Client: The target is hydrogenase maturation factor HypA from Thermoanaerobaculaceae: MHETSIALEILKTSETVLAQHGGSRILRVKVAVGELSAVEPELLRYAWEAVTVGGPAEGSRLEVDFLPARQFCPTCGPVARAPGAWVPLCLSCGAPLLVEGGNELDLVQVEFEVDGEKP

My starting nanobody, numbered sequentially along the chain, is: DVQLQASGGGSVQAGGSLRLSCVASQNSEHLSIMGWYRQVPGSQRERVALIFGGLTFYAGSVEGRFTISRDNAKNSIYLQMNNLKPEDSAVYYCRALYGHSYWGQGTQVTVSS

Modelled complex:
């Protein structure tokens, strides 16, 4: 659902880019997806495979760069964490931690062939 | 298991119109991509149109001539095909995604010049 709508938007944009550059076949599409975007990368890849059938992106690879949200203390600086492991307070000073990033949903790259072009 | 029943194919002169219908055996409200595909013998299957909720997508070769629509109450999708050309001749298949990809049997469309 959420992933399906996103996959259709990526498809539309990618095929528009292909057409604008006179391309014949999409080889790879790279997207950046933030931890807080509520997008499951495996579901997005599944949706991509489904929506590309019968078009110039069929058989293409969807590469998903998963971007974790970062936590930092305004006084002490960045806090190391594993994805999904949230700590509300700074262990050094007790201040509430702030969150940066994690809302990305960006089309980063479309790799395509043009008839007669070699890599 | 989802069964898809496609109908509405036939023969028509170039410039004519046809309307394809596809009925799903399972409630298809809001949860799946549905679409139309076509295939000429010896060629790869071509995506013609997709629909998901309010979103539609068309192959460039049919944009402006074909319209996909959905009636959730009837578990059906439709393809209105206007200004048909001989190159639109193919077997048309409907497709639904309900966790799996399901395909209907084809319906033949033949456009004479």
């Amino acid at each position: 659902m959420h992933e399906t709508s996103i996959a259709l938007e990526i498809l539309k944009t990618s095929e528009t880019v292909l057409a604008q550059h006179g391309g014949s076949r999409i080889l790879r599409v790279k997207v950046a997806v933030g931890e807080l975007s509520a997008v499951e990368p495996e579901l997005l890849r599944y949706a991509w495979e489904a929506v590309t059938v019968g078009g110039p992106a069929e058989g293409s690879r969807l590469e998903v760069d998963f971007l974790p949200a970062r936590q930092f203390c305004p006084t002490c600086g960045p806090v190391a964490r594993a994805p999904g492991a949230w700590v509300p307070l700074c262990l050094s000073c007790g201040a509430p931690l702030l969150v940066e990033g994690g809302n990305e949903l960006d089309l980063v790259q479309v790799e395509f062939e043009v008839d007669g072009e070699k890599p | 298991d989802v069964q898809l029943q496609a109908s509405g194919g036939g023969s028509v002169q170039a410039g004519g119109s046809l309307r394809l219908s596809c009925v799903a055996s399972q409630n298809s409200e809001h949860l799946s991509i549905m679409g139309w595909y076509r295939q000429v013998p010896g060629s790869q299957r071509e995506r013609v149109a997709l629909i998901f909720g309010g979103l539609t997508f068309y192959a460039g070769s049919v944009e402006g001539r074909f319209t996909i629509s959905r009636d959730n109450a009837k578990n059906s999708i439709y393809l209105q095909m206007n200004n048909l050309k001989p190159e639109d001749s193919a077997v048309y298949y409907c497709r639904a995604l309900y966790g799996h990809s399901y395909w209907g049997q084809g319906t033949q469309v033949t456009v004479s010049s």

Consultant: Every structure and binding effect I describe comes from computational prediction, not from measurement.

Client: The binder's Arg95, in CDR3, hydrogen-bonds to the backbone of the target's Ala50 and rests against Ala50 and Val53. Would ordering R95K give me a better binder than I have now?

Consultant: No, the prediction is a worse binder. With lysine, the nanobody has no reliable placement on the target. The positive charge is preserved, so arginine's longer reach and flat, hydrogen-bonding guanidinium group are probably what matter.

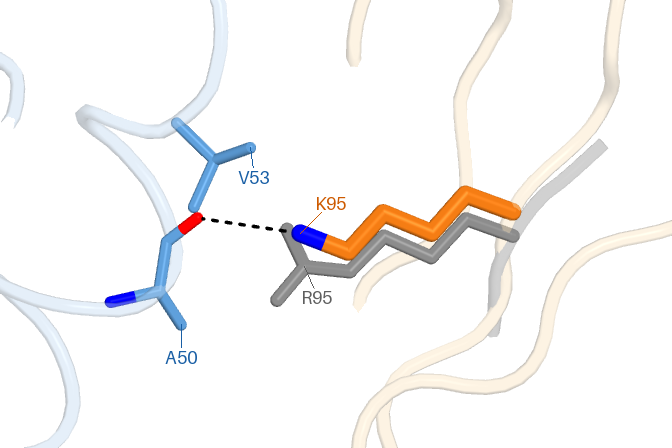
Close-up of R95K, with the old side chain in gray, the new one in orange, and the target's Ala50 and Val53 in blue. In every panel, a dashed line is a polar contact in that particular model; the text counts only contacts that most of the models share.

Client: In CDR1, Ile33 touches the target's Thr4. Could you assess whether I33Q makes this a better or a worse binder?

Consultant: A worse one, as modelled. No dependable binding arrangement emerges, so I can't describe glutamine's contacts. A plausible reason is that this position needs a nonpolar side chain, since burying an amide without hydrogen-bond partners is costly.

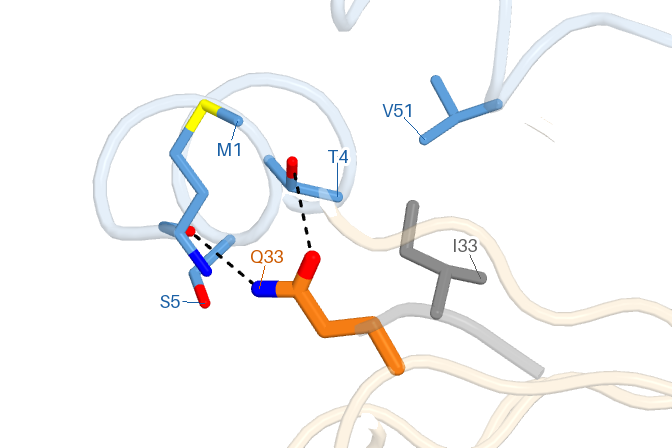
I33Q is shown with the target's Met1, Thr4, Ser5 and Val51.

Client: Phe52, in CDR2, lies against Thr4 and Leu8 on the target's first helix. Is F52Y an improvement over the parent sequence, my best so far?

Consultant: Yes, a predicted improvement, and it joins the parent sequence. Tyr52 contacts the target's Met1 and Thr4 and hydrogen-bonds to the Met1 backbone. The added hydroxyl likely supplies a polar anchor while the ring continues to cover the surface.

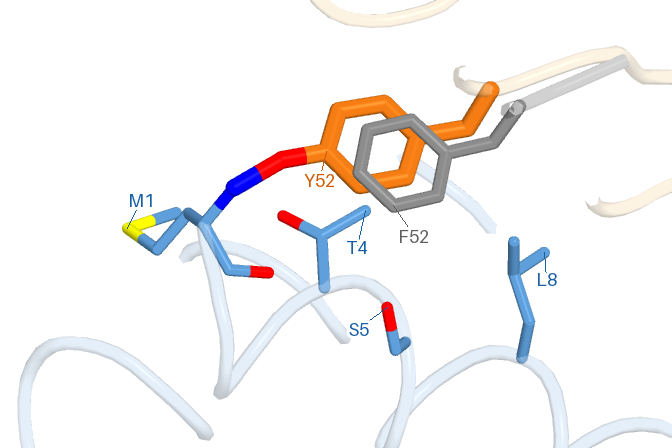
F52Y is shown with the target's Met1, Thr4, Ser5 and Leu8.

Client: With Tyr52 now bonded to the target's Met1 and touching Thr4, would ordering Y52W give me a better binder?

Consultant: No, it is expected to bind far worse, and its position on the target becomes uncertain. Tryptophan lacks the hydroxyl, but so does the original phenylalanine, so I suspect the bulkier double ring also fits poorly at the start of the helix.

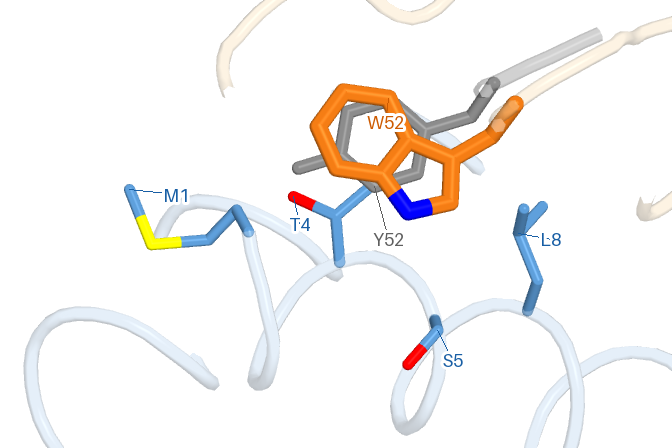
Y52W appears beside the target's Met1, Thr4, Ser5 and Leu8.

Client: Leu55, also in CDR2, sits against the target's Ser5 and Leu8. Does L55F turn this into a better or a worse binder?

Consultant: A worse binder, by prediction. Phe55 keeps the contact with Leu8 but loses Ser5, and although the binder's Tyr52 now reaches Leu8, that doesn't compensate. A large, rigid ring may follow this helical surface less well than leucine does.

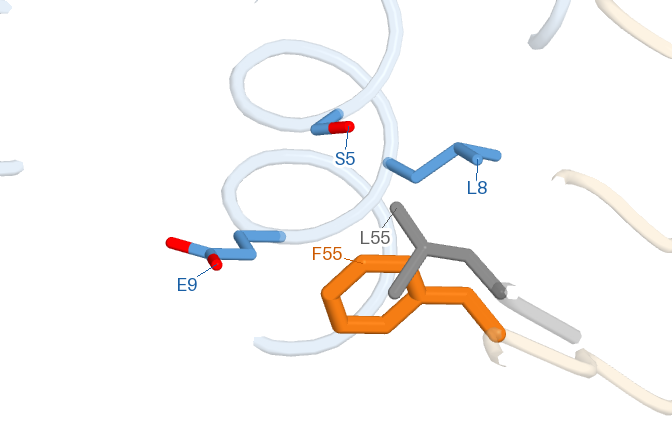
L55F is drawn with the target's Ser5, Leu8 and Glu9.

Client: Gly99, in CDR3, uses its backbone to hydrogen-bond to the target's Tyr46. Is G99F an improvement over the parent sequence?

Consultant: No, it is a computed step backward, with no trustworthy structure for the complex. Glycine takes little room and allows unusual backbone angles, and either property could be what lets this loop approach Tyr46.

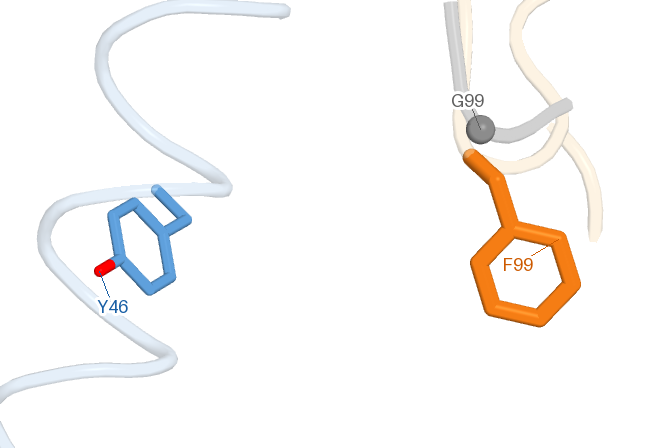
G99F is shown with the target's Tyr46.

Client: Back at Leu55, which touches the target's Ser5 and Leu8, would ordering L55R give me a better binder?

Consultant: No, predicted binding is worse. Arg55 makes a hydrogen bond to Ser5 and a salt bridge with the target's Glu9, but leucine's packing is gone. Those attractive-looking polar contacts may not repay the cost of immobilizing a long side chain and stripping away its water.

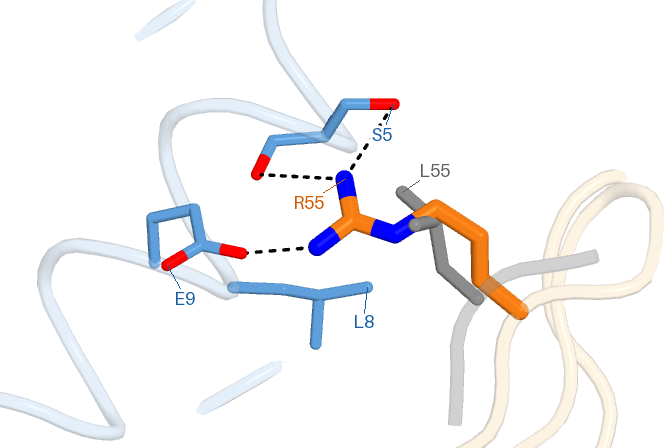
L55R appears with the target's Ser5, Leu8 and Glu9.

Client: The binder's Arg95 still bonds to the target's Ala50 backbone and leans on Val53. Could you assess whether R95Y makes a better or a worse binder?

Consultant: A far worse one in the predictions, which find no convincing way for it to dock. Since neither lysine's charge nor tyrosine's flat ring stands in for arginine, I infer that the site depends on its particular shape and hydrogen-bonding geometry.

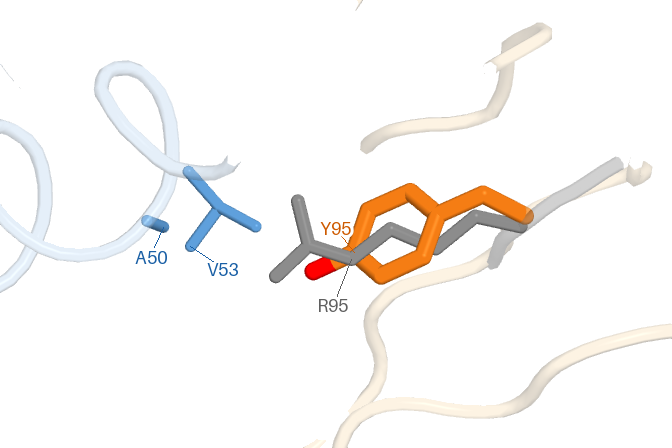
The R95Y variant is laid onto the earlier design's pose, with the target's Ala50 and Val53.

Client: Phe57, in CDR2, covers the target's Leu11 and Lys12. Is F57L an improvement over the parent sequence?

Consultant: Yes, modelled binding improves, so this replacement is carried forward. Leu57 keeps both contacts and adds the target's Glu15. Elsewhere, the binder's Ile33 picks up the target's Leu8, and Leu55 picks up Glu9 and Lys12.

There are losses too. The binder's Arg47 and Tyr52 give up hydrogen bonds to the target backbone at Val51 and Met1, respectively, and the binder's Leu50 parts from Val51. The smaller side chain may let the nanobody settle differently against the first helix, though the contacts alone don't show why the trade pays.

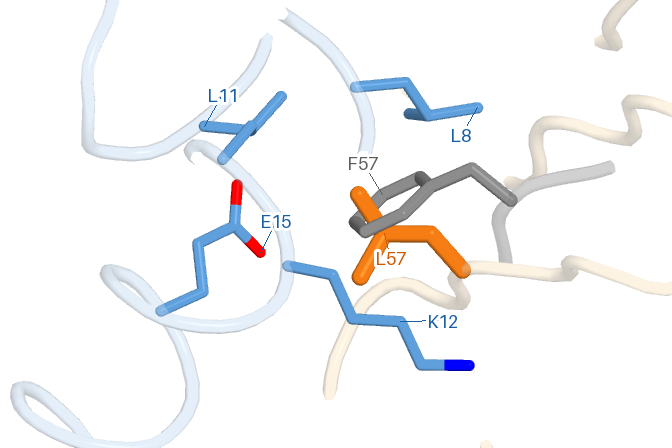
F57L is shown with the target's Leu8, Leu11, Lys12 and Glu15.

Client: The binder's Ile33 now touches the target's Thr4 and Leu8. Would ordering I33L give me a better binder than I have now?

Consultant: Yes, a better binder is predicted, and it becomes the parent sequence. Leu33 contacts the target's Val51 instead. The binder's Leu50 regains Val51, Tyr52 gains Thr4, and Leu55 gains Ser5 while losing Lys12 on the target. Together with the glutamine result, this suggests that the position wants a hydrophobic side chain, and that where the chain branches determines the fit.

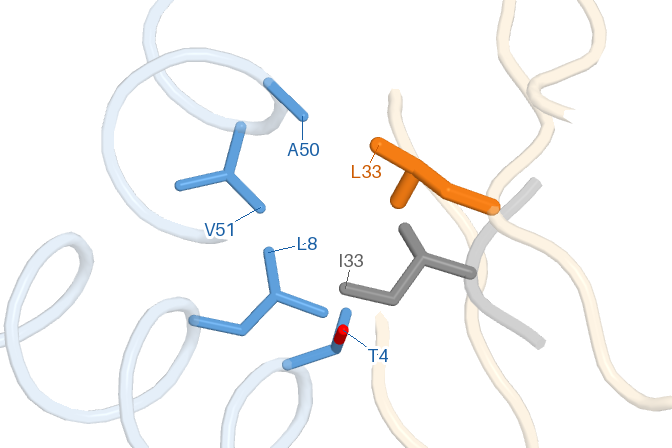
I33L is drawn with the target's Thr4, Leu8, Ala50 and Val51.

Client: At this step, Leu55 lies along the target's Ser5, Leu8 and Glu9. Does L55I make the binder better or worse?

Consultant: Neither; predicted binding stays comparable, and leucine remains. Ile55 meets the same target residues. Branching seems to matter less here than at binder position 33.

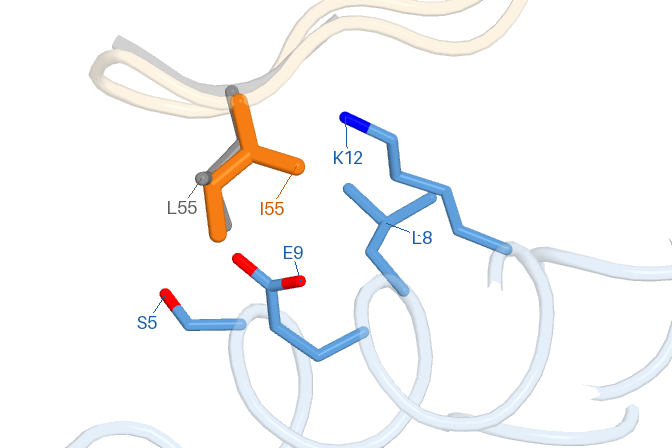
L55I appears with the target's Ser5, Leu8, Glu9 and Lys12.

Client: The binder's Leu50, in CDR2, rests on the target's Val51. Is L50A an improvement over the parent sequence?

Consultant: No, it is expected to weaken binding. Alanine keeps no consistent contact with the target. Its methyl group is probably too short to reach Val51, leaving a gap in the hydrophobic patch shared with the binder's Leu33.

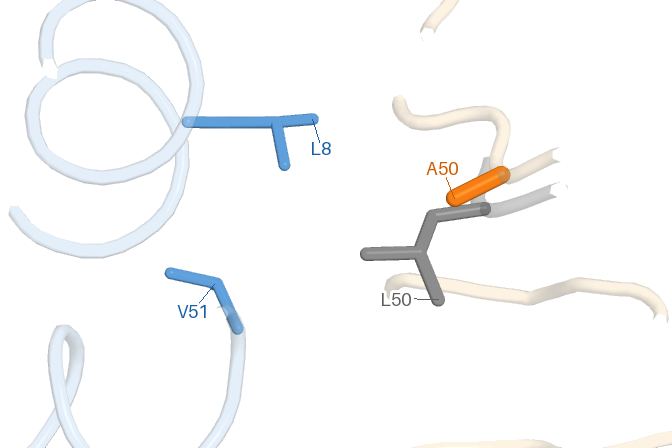
L50A is shown with the target's Leu8 and Val51.

Client: Thr56, in CDR2, hydrogen-bonds through its backbone to the target's Lys12. Would ordering T56W give me a better binder?

Consultant: No, the prediction is an equivalent binder, so the parent sequence stands. Trp56 makes the same backbone bond. The side chain presumably points away from the target, where extra bulk makes little difference.

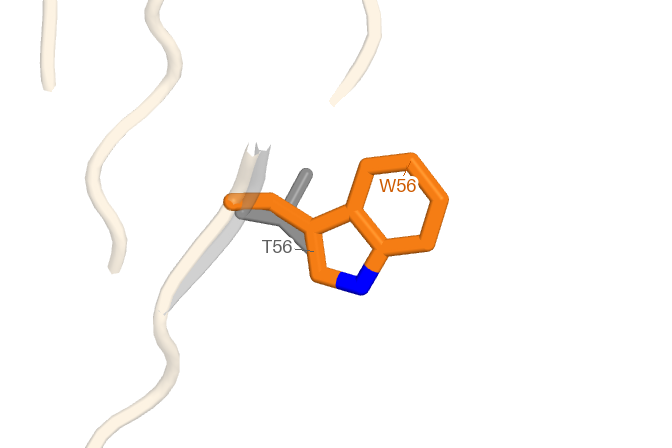
T56W is shown with no target residue close enough to be drawn.

Client: Starting again from Thr56 and its backbone bond to the target's Lys12, does T56S give a better or a worse binder?

Consultant: Neither; it is computed to be comparable, and threonine stays. Ser56 also preserves the bond. With both a larger and a smaller residue tolerated, this position appears to contribute mainly through its backbone.

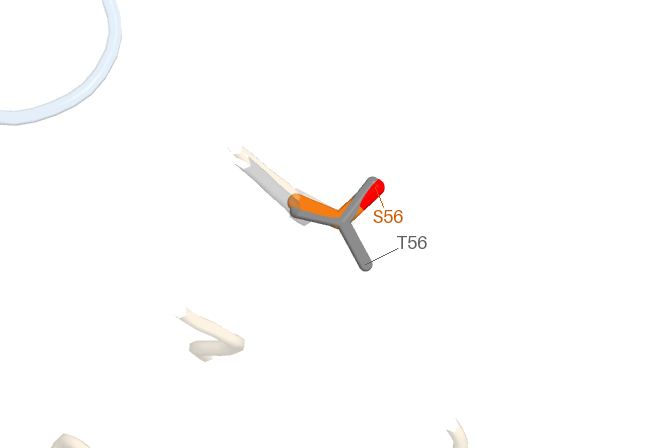
T56S is shown with no target residue near enough to include.

Client: Tyr58, in CDR2, only grazes the target's Glu15. Is Y58V an improvement over the parent sequence?

Consultant: No, it is modelled as on par and isn't carried forward. Val58 has no lasting contact with the target, while the binder's Leu50 gains one with the target's Leu8. The tyrosine probably sits too near the edge of the interface to contribute much.

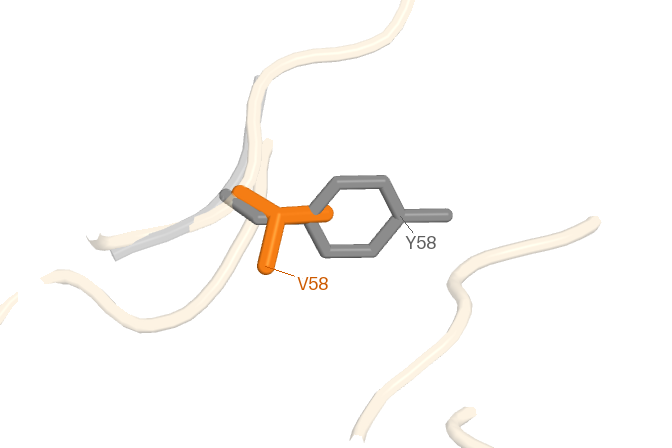
Y58V is shown without target residues, as none is close enough to be drawn.

Client: Given Leu55's contacts with the target's Ser5, Leu8 and Glu9, would ordering L55D give me a better binder?

Consultant: No, expect an equivalent binder, so leucine is kept. Asp55 exchanges that packing for a hydrogen bond to Ser5, which suggests that hydrophobic contact is dispensable here. Size may matter more, since compact isoleucine and aspartate are tolerated and the larger phenylalanine and arginine fare worse. Those larger replacements belong to an earlier parent sequence, however, so the comparison is imperfect.

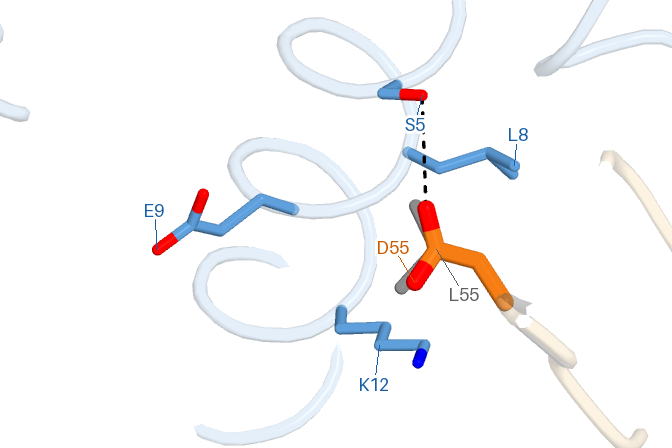
L55D is drawn with the target's Ser5, Leu8, Glu9 and Lys12.

Client: Which design comes out best overall?

Consultant: The one carrying I33L+F52Y+F57L. It is predicted to bind far better than the starting nanobody, with moderate confidence in the modelled interface. Its sequence is: DVQLQASGGGSVQAGGSLRLSCVASQNSEHLSLMGWYRQVPGSQRERVALIYGGLTLYAGSVEGRFTISRDNAKNSIYLQMNNLKPEDSAVYYCRALYGHSYWGQGTQVTVSS

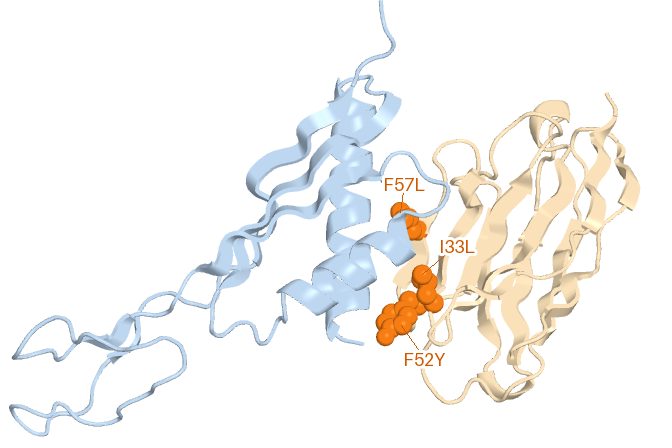
The whole final complex is shown with the target in pale blue, the binder in pale orange, and the side chains that differ from the start as orange spheres.

Client: What does this target want from a binder?

Consultant: The predictions favor covering two neighboring surfaces. Along the target's N-terminus and first helix, binder position 52 prefers tyrosine, which in the final design bonds to the Met1 backbone and touches Met1, Thr4, Ser5 and Leu8. Position 57 prefers leucine to phenylalanine against the target's Leu11 and Lys12, and position 55 suits a compact side chain.

Around the target's Ala50 to Gly54, they favor leucines at binder positions 33 and 50 to meet Val51, and arginine at 95 to bond to the Ala50 backbone. Nearby, glycine at 99 suits the approach to the target's Tyr46. The binder's framework also takes part, though no replacement probes it: Tyr37 and Trp103 touch the target's Val53, and Arg47 forms a salt bridge with Glu15 and a backbone hydrogen bond with Gly54.

Binder positions 56 and 58 look tolerant of change. The predictions argue against extra bulk at 52, 55 and 99, a polar amide at 33, trimming Leu50 to alanine, and exchanging Arg95, even for a residue of the same charge.